# Mutating a nanobody against a hagfish phosphatase

The target is a serine/threonine-protein phosphatase from the hagfish Eptatretus burgeri, possibly just one domain of it, and the binder is a 125-residue nanobody. Every structure and binding change here is computed, not measured.

Target sequence: MTMKVRGCPPGKTVHMTEAEVRCLCIKSREIFLSQPILLELEAPLKICGDIHGQYTDLLRLFEYGAFPPDSNYLFLGDYVDRGKQSLETICLLLAYKIKYPENFFLLRGNHECASINRIYGFYDECKRRFNIKMWKTFTDCFNCLPIAAIVDEKIFCCHGGN

Starting nanobody: QVQLQESGGGLVQAGGSLRLSCAASGHTGSIFRTGWFRQAPGKEREFVGAINAILDMTSYADSVKDRFTISRDNAKNTVYLEMNNLKPEDTAVYYCAATMLFLGLRMDEDNIDYWGQGTQVTVSS

Co-folded model of the target and the binder:
Amino acid sequence: MTMKVRGCPPGKTVHMTEAEVRCLCIKSREIFLSQPILLELEAPLKICGDIHGQYTDLLRLFEYGAFPPDSNYLFLGDYVDRGKQSLETICLLLAYKIKYPENFFLLRGNHECASINRIYGFYDECKRRFNIKMWKTFTDCFNCLPIAAIVDEKIFCCHGGN
Amino acid sequence: QVQLQESGGGLVQAGGSLRLSCAASGHTGSIFRTGWFRQAPGKEREFVGAINAILDMTSYADSVKDRFTISRDNAKNTVYLEMNNLKPEDTAVYYCAATMLFLGLRMDEDNIDYWGQGTQVTVSS
């Protein structure tokens, strides 16, 4: 089994500087603001649900479905909270959004909201590994995420449970 | 899988300049950082500098800071190392390296996913 092709061994902490993470948030936010709040997308498109900080599961999803840009992706929200690697998870997704803004799409889930992710893990992860200012930087980015998508002019996609 | 091919090495006099190229082929879309290491005869391989392929943020070893510049050309999947004011101690085999993950200041050898074959740079006094 070749682990080196697409990422870290399971459980390995991803090392990113505060400056890189802040830059990911700023650059992706600019892209979200430049694109519609209701996305109009076309197949083929892989549609993915909750990740909740399960970074190794996200990597396995890409191994099975192909890494961007070899597949187009729409994620329906809830990237952070509960799992132990919310930072690795959201940063990888934002990096792909920056690199492939027309092939990679992220919707806002209820956990991309300060009132929720202050409680269910993400705030604590940001505070522990960086600082509270970083958490606020993510909040500013999350506030700009699109809400819904229409696929092939017929299929309406939004985050469930909101 | 990714393949990395260095070019541009050679012999240059002290005070001179060279530009190395690292061309990437294969599944290059997953590369997060590309950088350079060097190994002088009888020494351990050391980090030179890197660029984050997504953010265009660069980092450099202290010994080359302000003399070396890293840039990239996305259309060619190529990263460049512009070396100026070269010194005899810069003599080494220079290796291109790439990883899917991310360290801002230095790439760690233990986290390199792909290596090039190396290109020789010799700086005569």

Residues are numbered sequentially along each chain, with no antibody numbering scheme. All three CDR loops of the starting design meet the target. In CDR1, H27, G29 and I31 hydrogen-bond to target D70, Y100 and K99 respectively, while R33 forms a salt bridge with target E20. In CDR2, I54, L55 and M57 rest on helical surface around target A95, I98, E20 and C23. CDR3 reaches target R6, G7, K12 and M16. Each round mutates the reference, meaning the best design so far.

Round 1. Changing R to V at position 33, in CDR1, produces tighter predicted binding than the starting design. The salt bridge to target E20 disappears, and valine makes no lasting contact. But the nanobody shifts, bringing its F102 against target Y55 and L92 and its L103 against target M16. Removing the long, charged side chain may let CDR3 settle onto greasier surface. This becomes the reference.

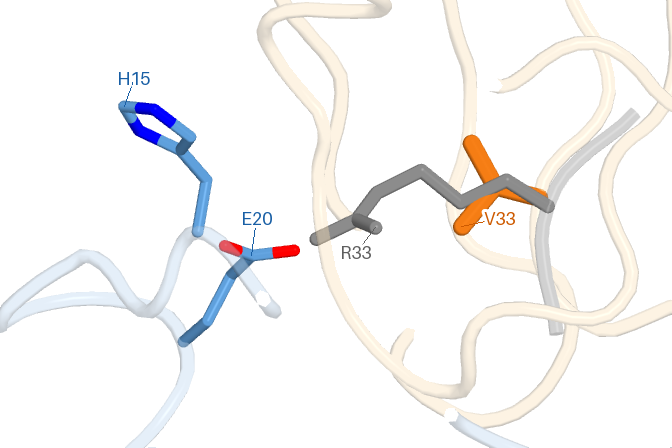
R to V at position 33 near target H15 and E20, with the old side chain gray, the new one orange and target residues blue. Only one of the repeated predictions is pictured each time, with dashes for its possible hydrogen bonds; some don't hold up in repeat predictions, and the text doesn't count them.

Round 2. The mutant with L to A at position 103, in CDR3, should bind about as well as the reference. Leucine lies against target M16, E20 and L24, and alanine keeps M16 and E20 as the pose adjusts. The reach to L24 seems to add little in this arrangement. The reference stays.

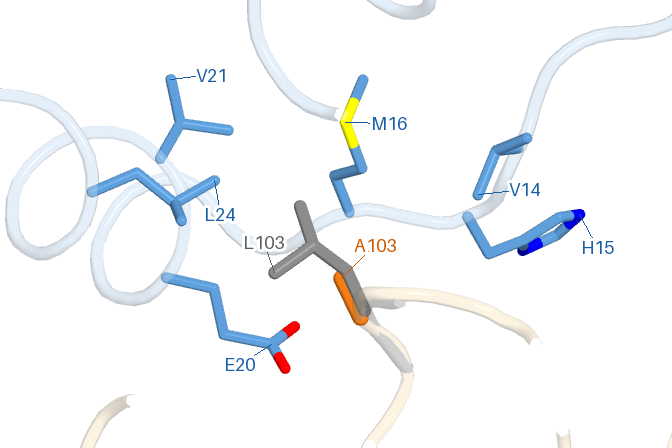
L to A at position 103, with target M16, E20 and L24.

Round 3. The variant with I to Q at position 54, in CDR2, is judged worse in predicted binding. Isoleucine nestles against target A95, I98 and K99, whereas glutamine only grazes K27, I98 and K99. The nanobody moves, trading contacts elsewhere. A polar amide is probably a poor match for this largely nonpolar spot, and the mutation is dropped.

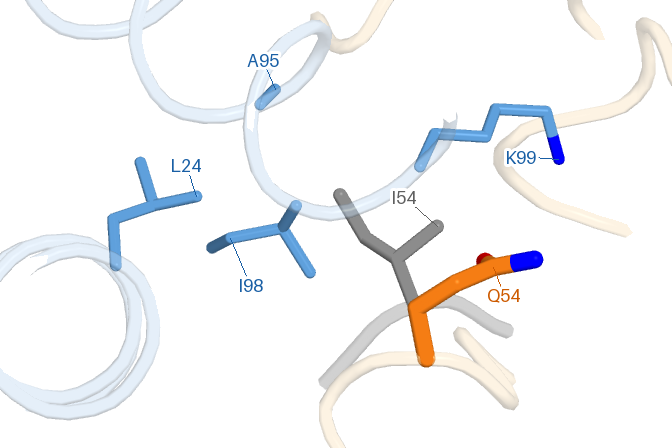
I to Q at position 54, with target A95, I98 and K99.

Round 4. Swapping L to K at position 105, in CDR3, gives much looser predicted binding. Leucine leans on target E20 and hydrogen-bonds to it through the backbone. Lysine could in principle pair with that acid, yet it only brushes T17 and E20. The pose shifts, and binder F32 and M57 leave target K99 and C23. A snug fit apparently counts for more here than an opposite charge.

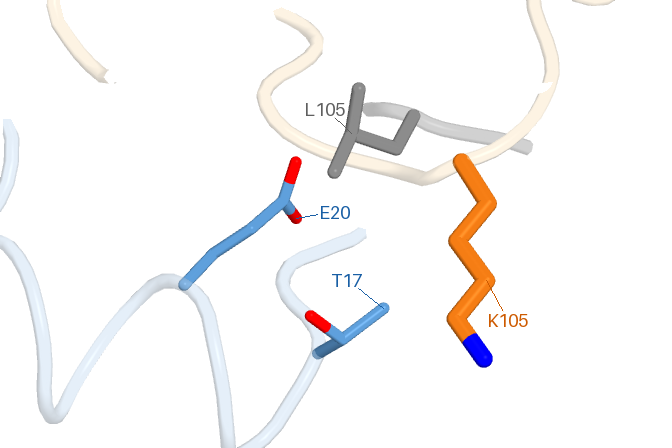
L to K at position 105, with target T17 and E20.

Round 5. Three mutations come together: S to Q at position 30, L to Y at position 55 and N to V at position 111. This mutant should bind far less avidly than the reference. Binder Q30 gains target F67, binder Y55 exchanges target L24 for K27, and binder V111 loses a faint touch on target K12. In the shifted pose, binder F102 also leaves target A95. The loss cannot be assigned to any one mutation.

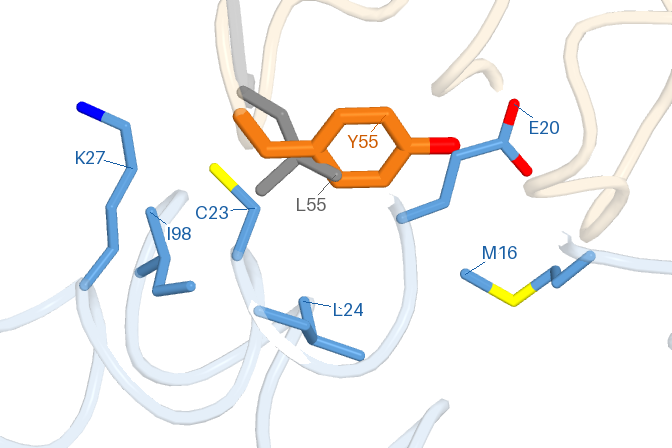
L to Y at position 55, with target E20, C23, L24 and K27.

Round 6. The next variant carries H to Q at position 27, F to L at position 102 and D to S at position 113. Its predicted binding is judged far better. Locally, all three give something up: binder 27 loses its hydrogen bond to target R6, and binder 113 its salt bridge to target K12. Binder F102 sat among target V14, Y55, C91, L92 and A95, while leucine just skims H15.

The nanobody reseats, however. Its T28 gains a backbone hydrogen bond to target K99, its F32 meets target L92, and its L101 meets target F67. The benefit plausibly comes from this new fit, though no single mutation can be credited. All three enter the reference.

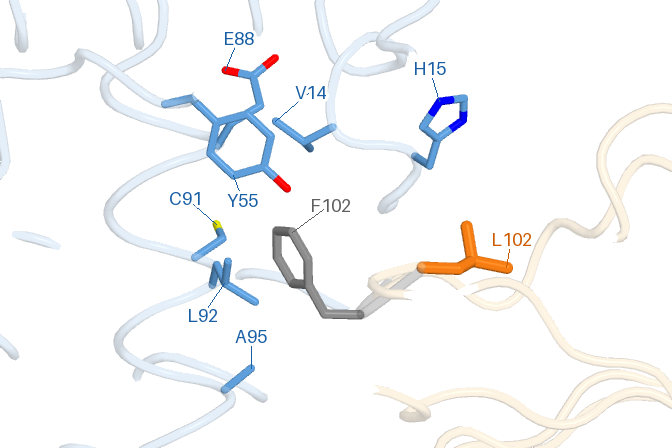
F to L at position 102, with target H15, Y55, C91, L92 and A95.

Round 7. Combining T to M at position 28, G to I at position 29 and M to Q at position 57 produces much weaker predicted binding. Binder T28 and G29 both make backbone hydrogen bonds to target K99, and both bonds vanish. M28 lies on target F67 and D70 instead, and I29 grazes target Y100. Binder Q57 gives up methionine's packing on target A19, E20 and C23. Damage in either CDR could be responsible.

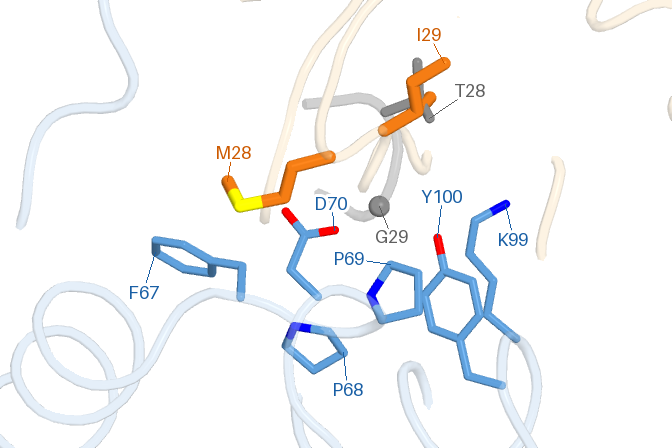
T to M at position 28 and G to I at position 29, with target F67, D70, K99 and Y100.

Round 8. A mutant with G to T at position 29, F to T at position 32 and L to R at position 55 is expected to bind far less well. No reliable pose emerges, so the new contacts are unknown. The mutations remove the glycine bonded to target K99, the ring lying across target L92, A95, Y96 and K99, and the leucine on target E20, C23 and L24. Any of these losses could matter.

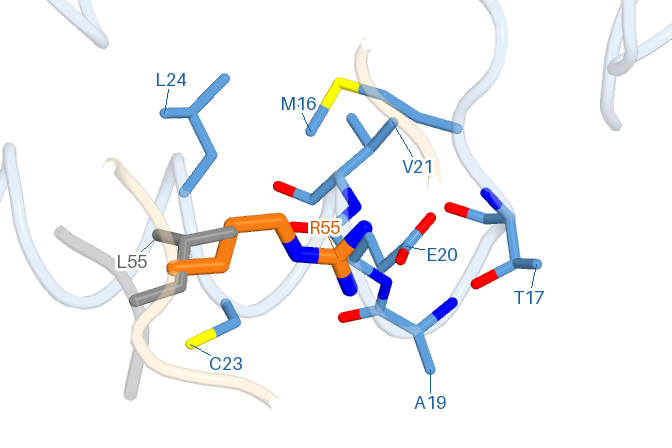
L to R at position 55, laid onto the earlier design's pose, with target E20, C23 and L24.

Round 9. This variant alters CDR3 with L to I at position 101, G to Y at position 104 and L to R at position 105. Its modelled binding comes out far worse. Binder 101 moves from target L59 and F67 to C8, and the new tyrosine makes only glancing contact, as glycine did. Binder R105 lies on target T17, without the hydrogen bond to E20. CDR1 also loses some of its hold on target K99, so the disturbance spreads beyond the mutated loop.

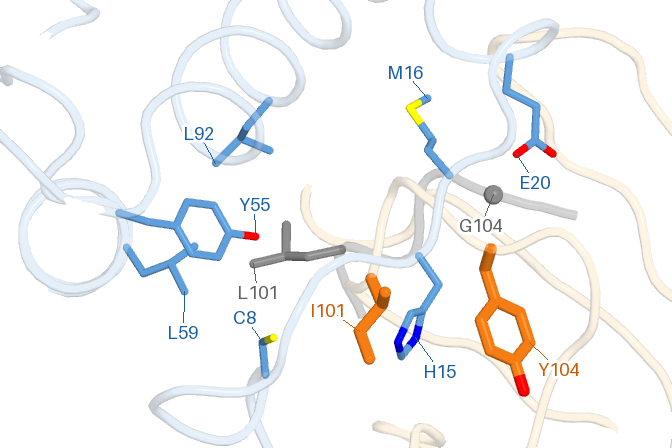
L to I at position 101 and G to Y at position 104, with target C8, H15, E20 and L59.

Round 10. Introducing G to P at position 29, I to L at position 54 and M to F at position 100 gives much looser predicted binding. Binder L54 keeps isoleucine's partners, and binder F100 gains target F67. Binder P29 touches target P69, but the backbone hydrogen bonds from positions 28 and 29 to target K99 are gone. That makes CDR1 the likeliest cause, without clearing the other mutations.

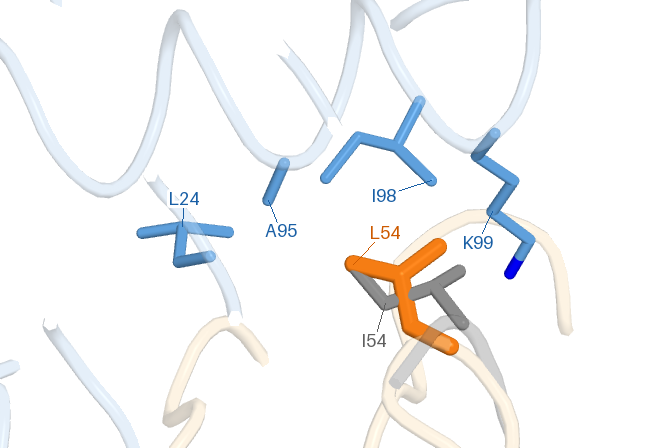
I to L at position 54, with target A95, I98 and K99.

Round 11. The mutant with L to Q at position 101 should bind far less avidly than the reference. Leucine sits against target L59 and F67, while glutamine finds no stable partner. CDR3 rearranges: binder L102 moves onto target C91 and L92, and binder L103 loses both, along with A95. This suggests that L101 is a hydrophobic anchor that also positions its neighbors.

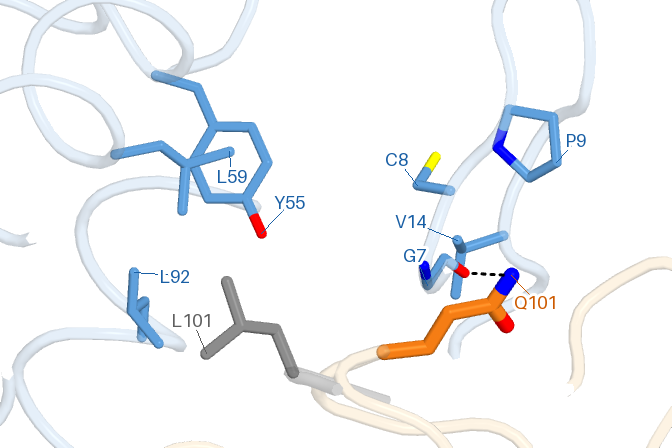
L to Q at position 101, with target Y55, L59 and L92.

Round 12. Next come L to E at position 101, G to F at position 104 and N to Y at position 111. Predicted binding is judged far worse. Binder E101 forms a salt bridge with target R6, F104 a backbone hydrogen bond to target E20, and Y111 a contact with target C8. Yet the packing on target L59 and F67 is gone, and binder L103 again leaves target L92 and A95. The new contacts seem unable to replace the hydrophobic ones.

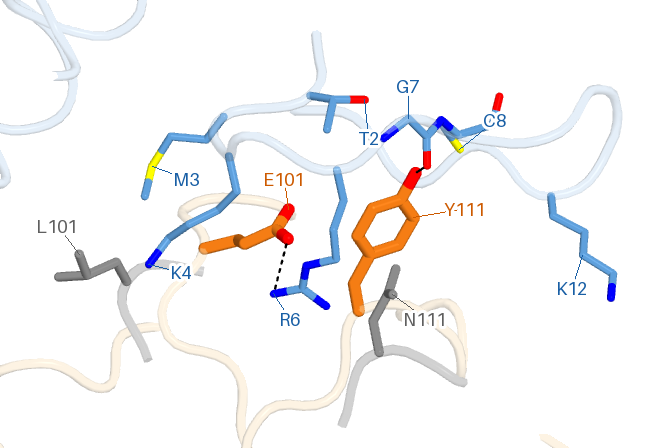
L to E at position 101 and N to Y at position 111, with target R6, C8 and K12.

Round 13. Making L to Y at position 102, G to R at position 104 and L to R at position 105 produces much weaker predicted binding. Binder Y102 looks comfortable, resting on target C91 and L92 and hydrogen-bonding to the backbone of E88 and L92. But binder R104 hardly reaches the target, and R105 loses target E20. Binder L101 and L103 also shed contacts, so the tyrosine may simply be displacing useful neighbors, though its effect is not isolated.

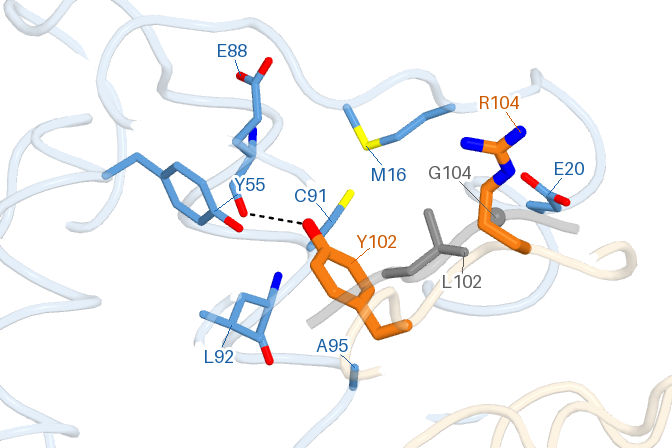
L to Y at position 102 and G to R at position 104, with target E20, E88, C91 and L92.

Round 14. The mutant with L to F at position 55 is expected to bind far less tightly. Phenylalanine keeps target E20, C23 and L24 and adds K27, while binder M57 loses target A19 and binder L103 loses target L92. The ring may crowd the fit, but these modest changes do not fully explain so large a drop.

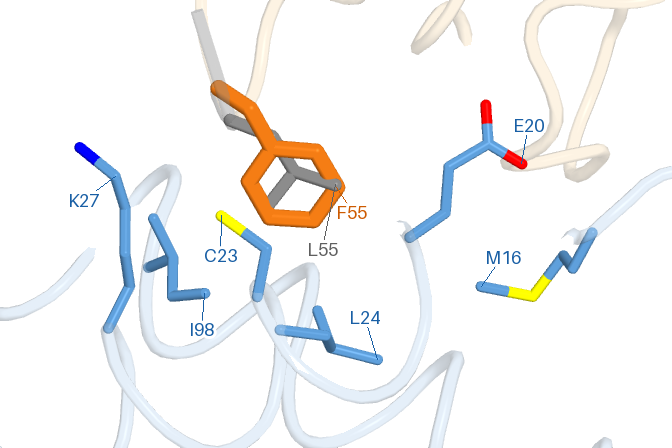
L to F at position 55, with target E20, C23, L24 and K27.

Round 15. The variant with only G to P at position 29 is judged far worse in predicted binding. Proline touches target P69 and this time keeps a backbone hydrogen bond to target K99, but binder T28 loses its own. CDR1 probably needs glycine's small size or backbone freedom to make both bonds. This mutation alone could account for round 10.

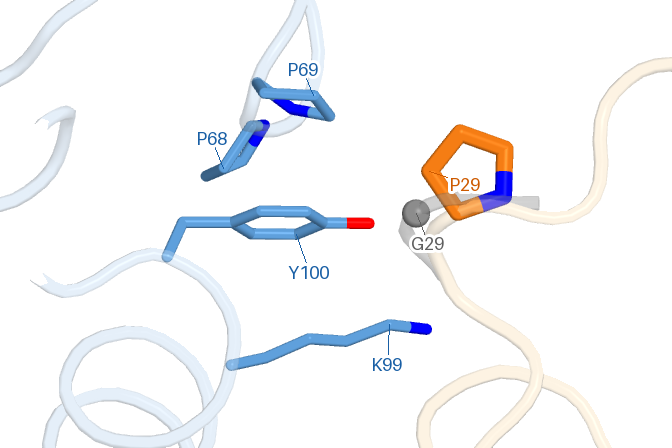
G to P at position 29, with target P69, K99 and Y100.

The best design overall is the one from round 6, with a confidently modelled interface and far better predicted binding than the start. It carries H to Q at position 27, R to V at position 33, F to L at position 102 and D to S at position 113.

Final nanobody: QVQLQESGGGLVQAGGSLRLSCAASGQTGSIFVTGWFRQAPGKEREFVGAINAILDMTSYADSVKDRFTISRDNAKNTVYLEMNNLKPEDTAVYYCAATMLLLGLRMDEDNISYWGQGTQVTVSS

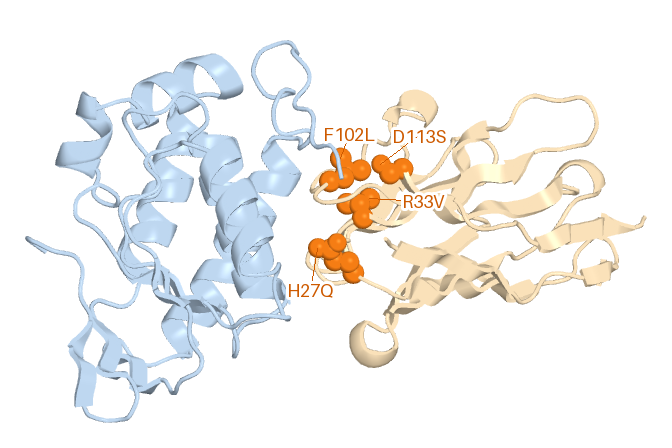
The final complex, with the target pale blue, the binder pale orange and side chains that differ from the start as orange spheres.

So what does this target want? The predictions favor nonpolar side chains fitted against its helices, together with backbone hydrogen bonds. In CDR1, binder T28, G29 and I31 hold target K99 through the backbone, S30 hydrogen-bonds to target Y96, and the ring of F32 covers target L92, A95, Y96 and K99. Keeping glycine at position 29 looks safest.

In CDR2, the predictions favor a hydrophobic residue at 54 for target A95 and I98, and leucine over an aromatic ring at 55. M57 completes the cover of target A19, E20 and C23. In CDR3, they favor leucine at 101 for target L59 and F67, and at 105 for target E20. Binder L103 lies on target M16, C91, L92 and A95, although alanine was tolerated there in an earlier pose.

The predictions disfavor polar replacements at 54, 101 and 105, extra bulk at 55 and proline at 29. They give little reason to chase salt bridges, since both improvements removed one and ended with nonpolar side chains finding new partners.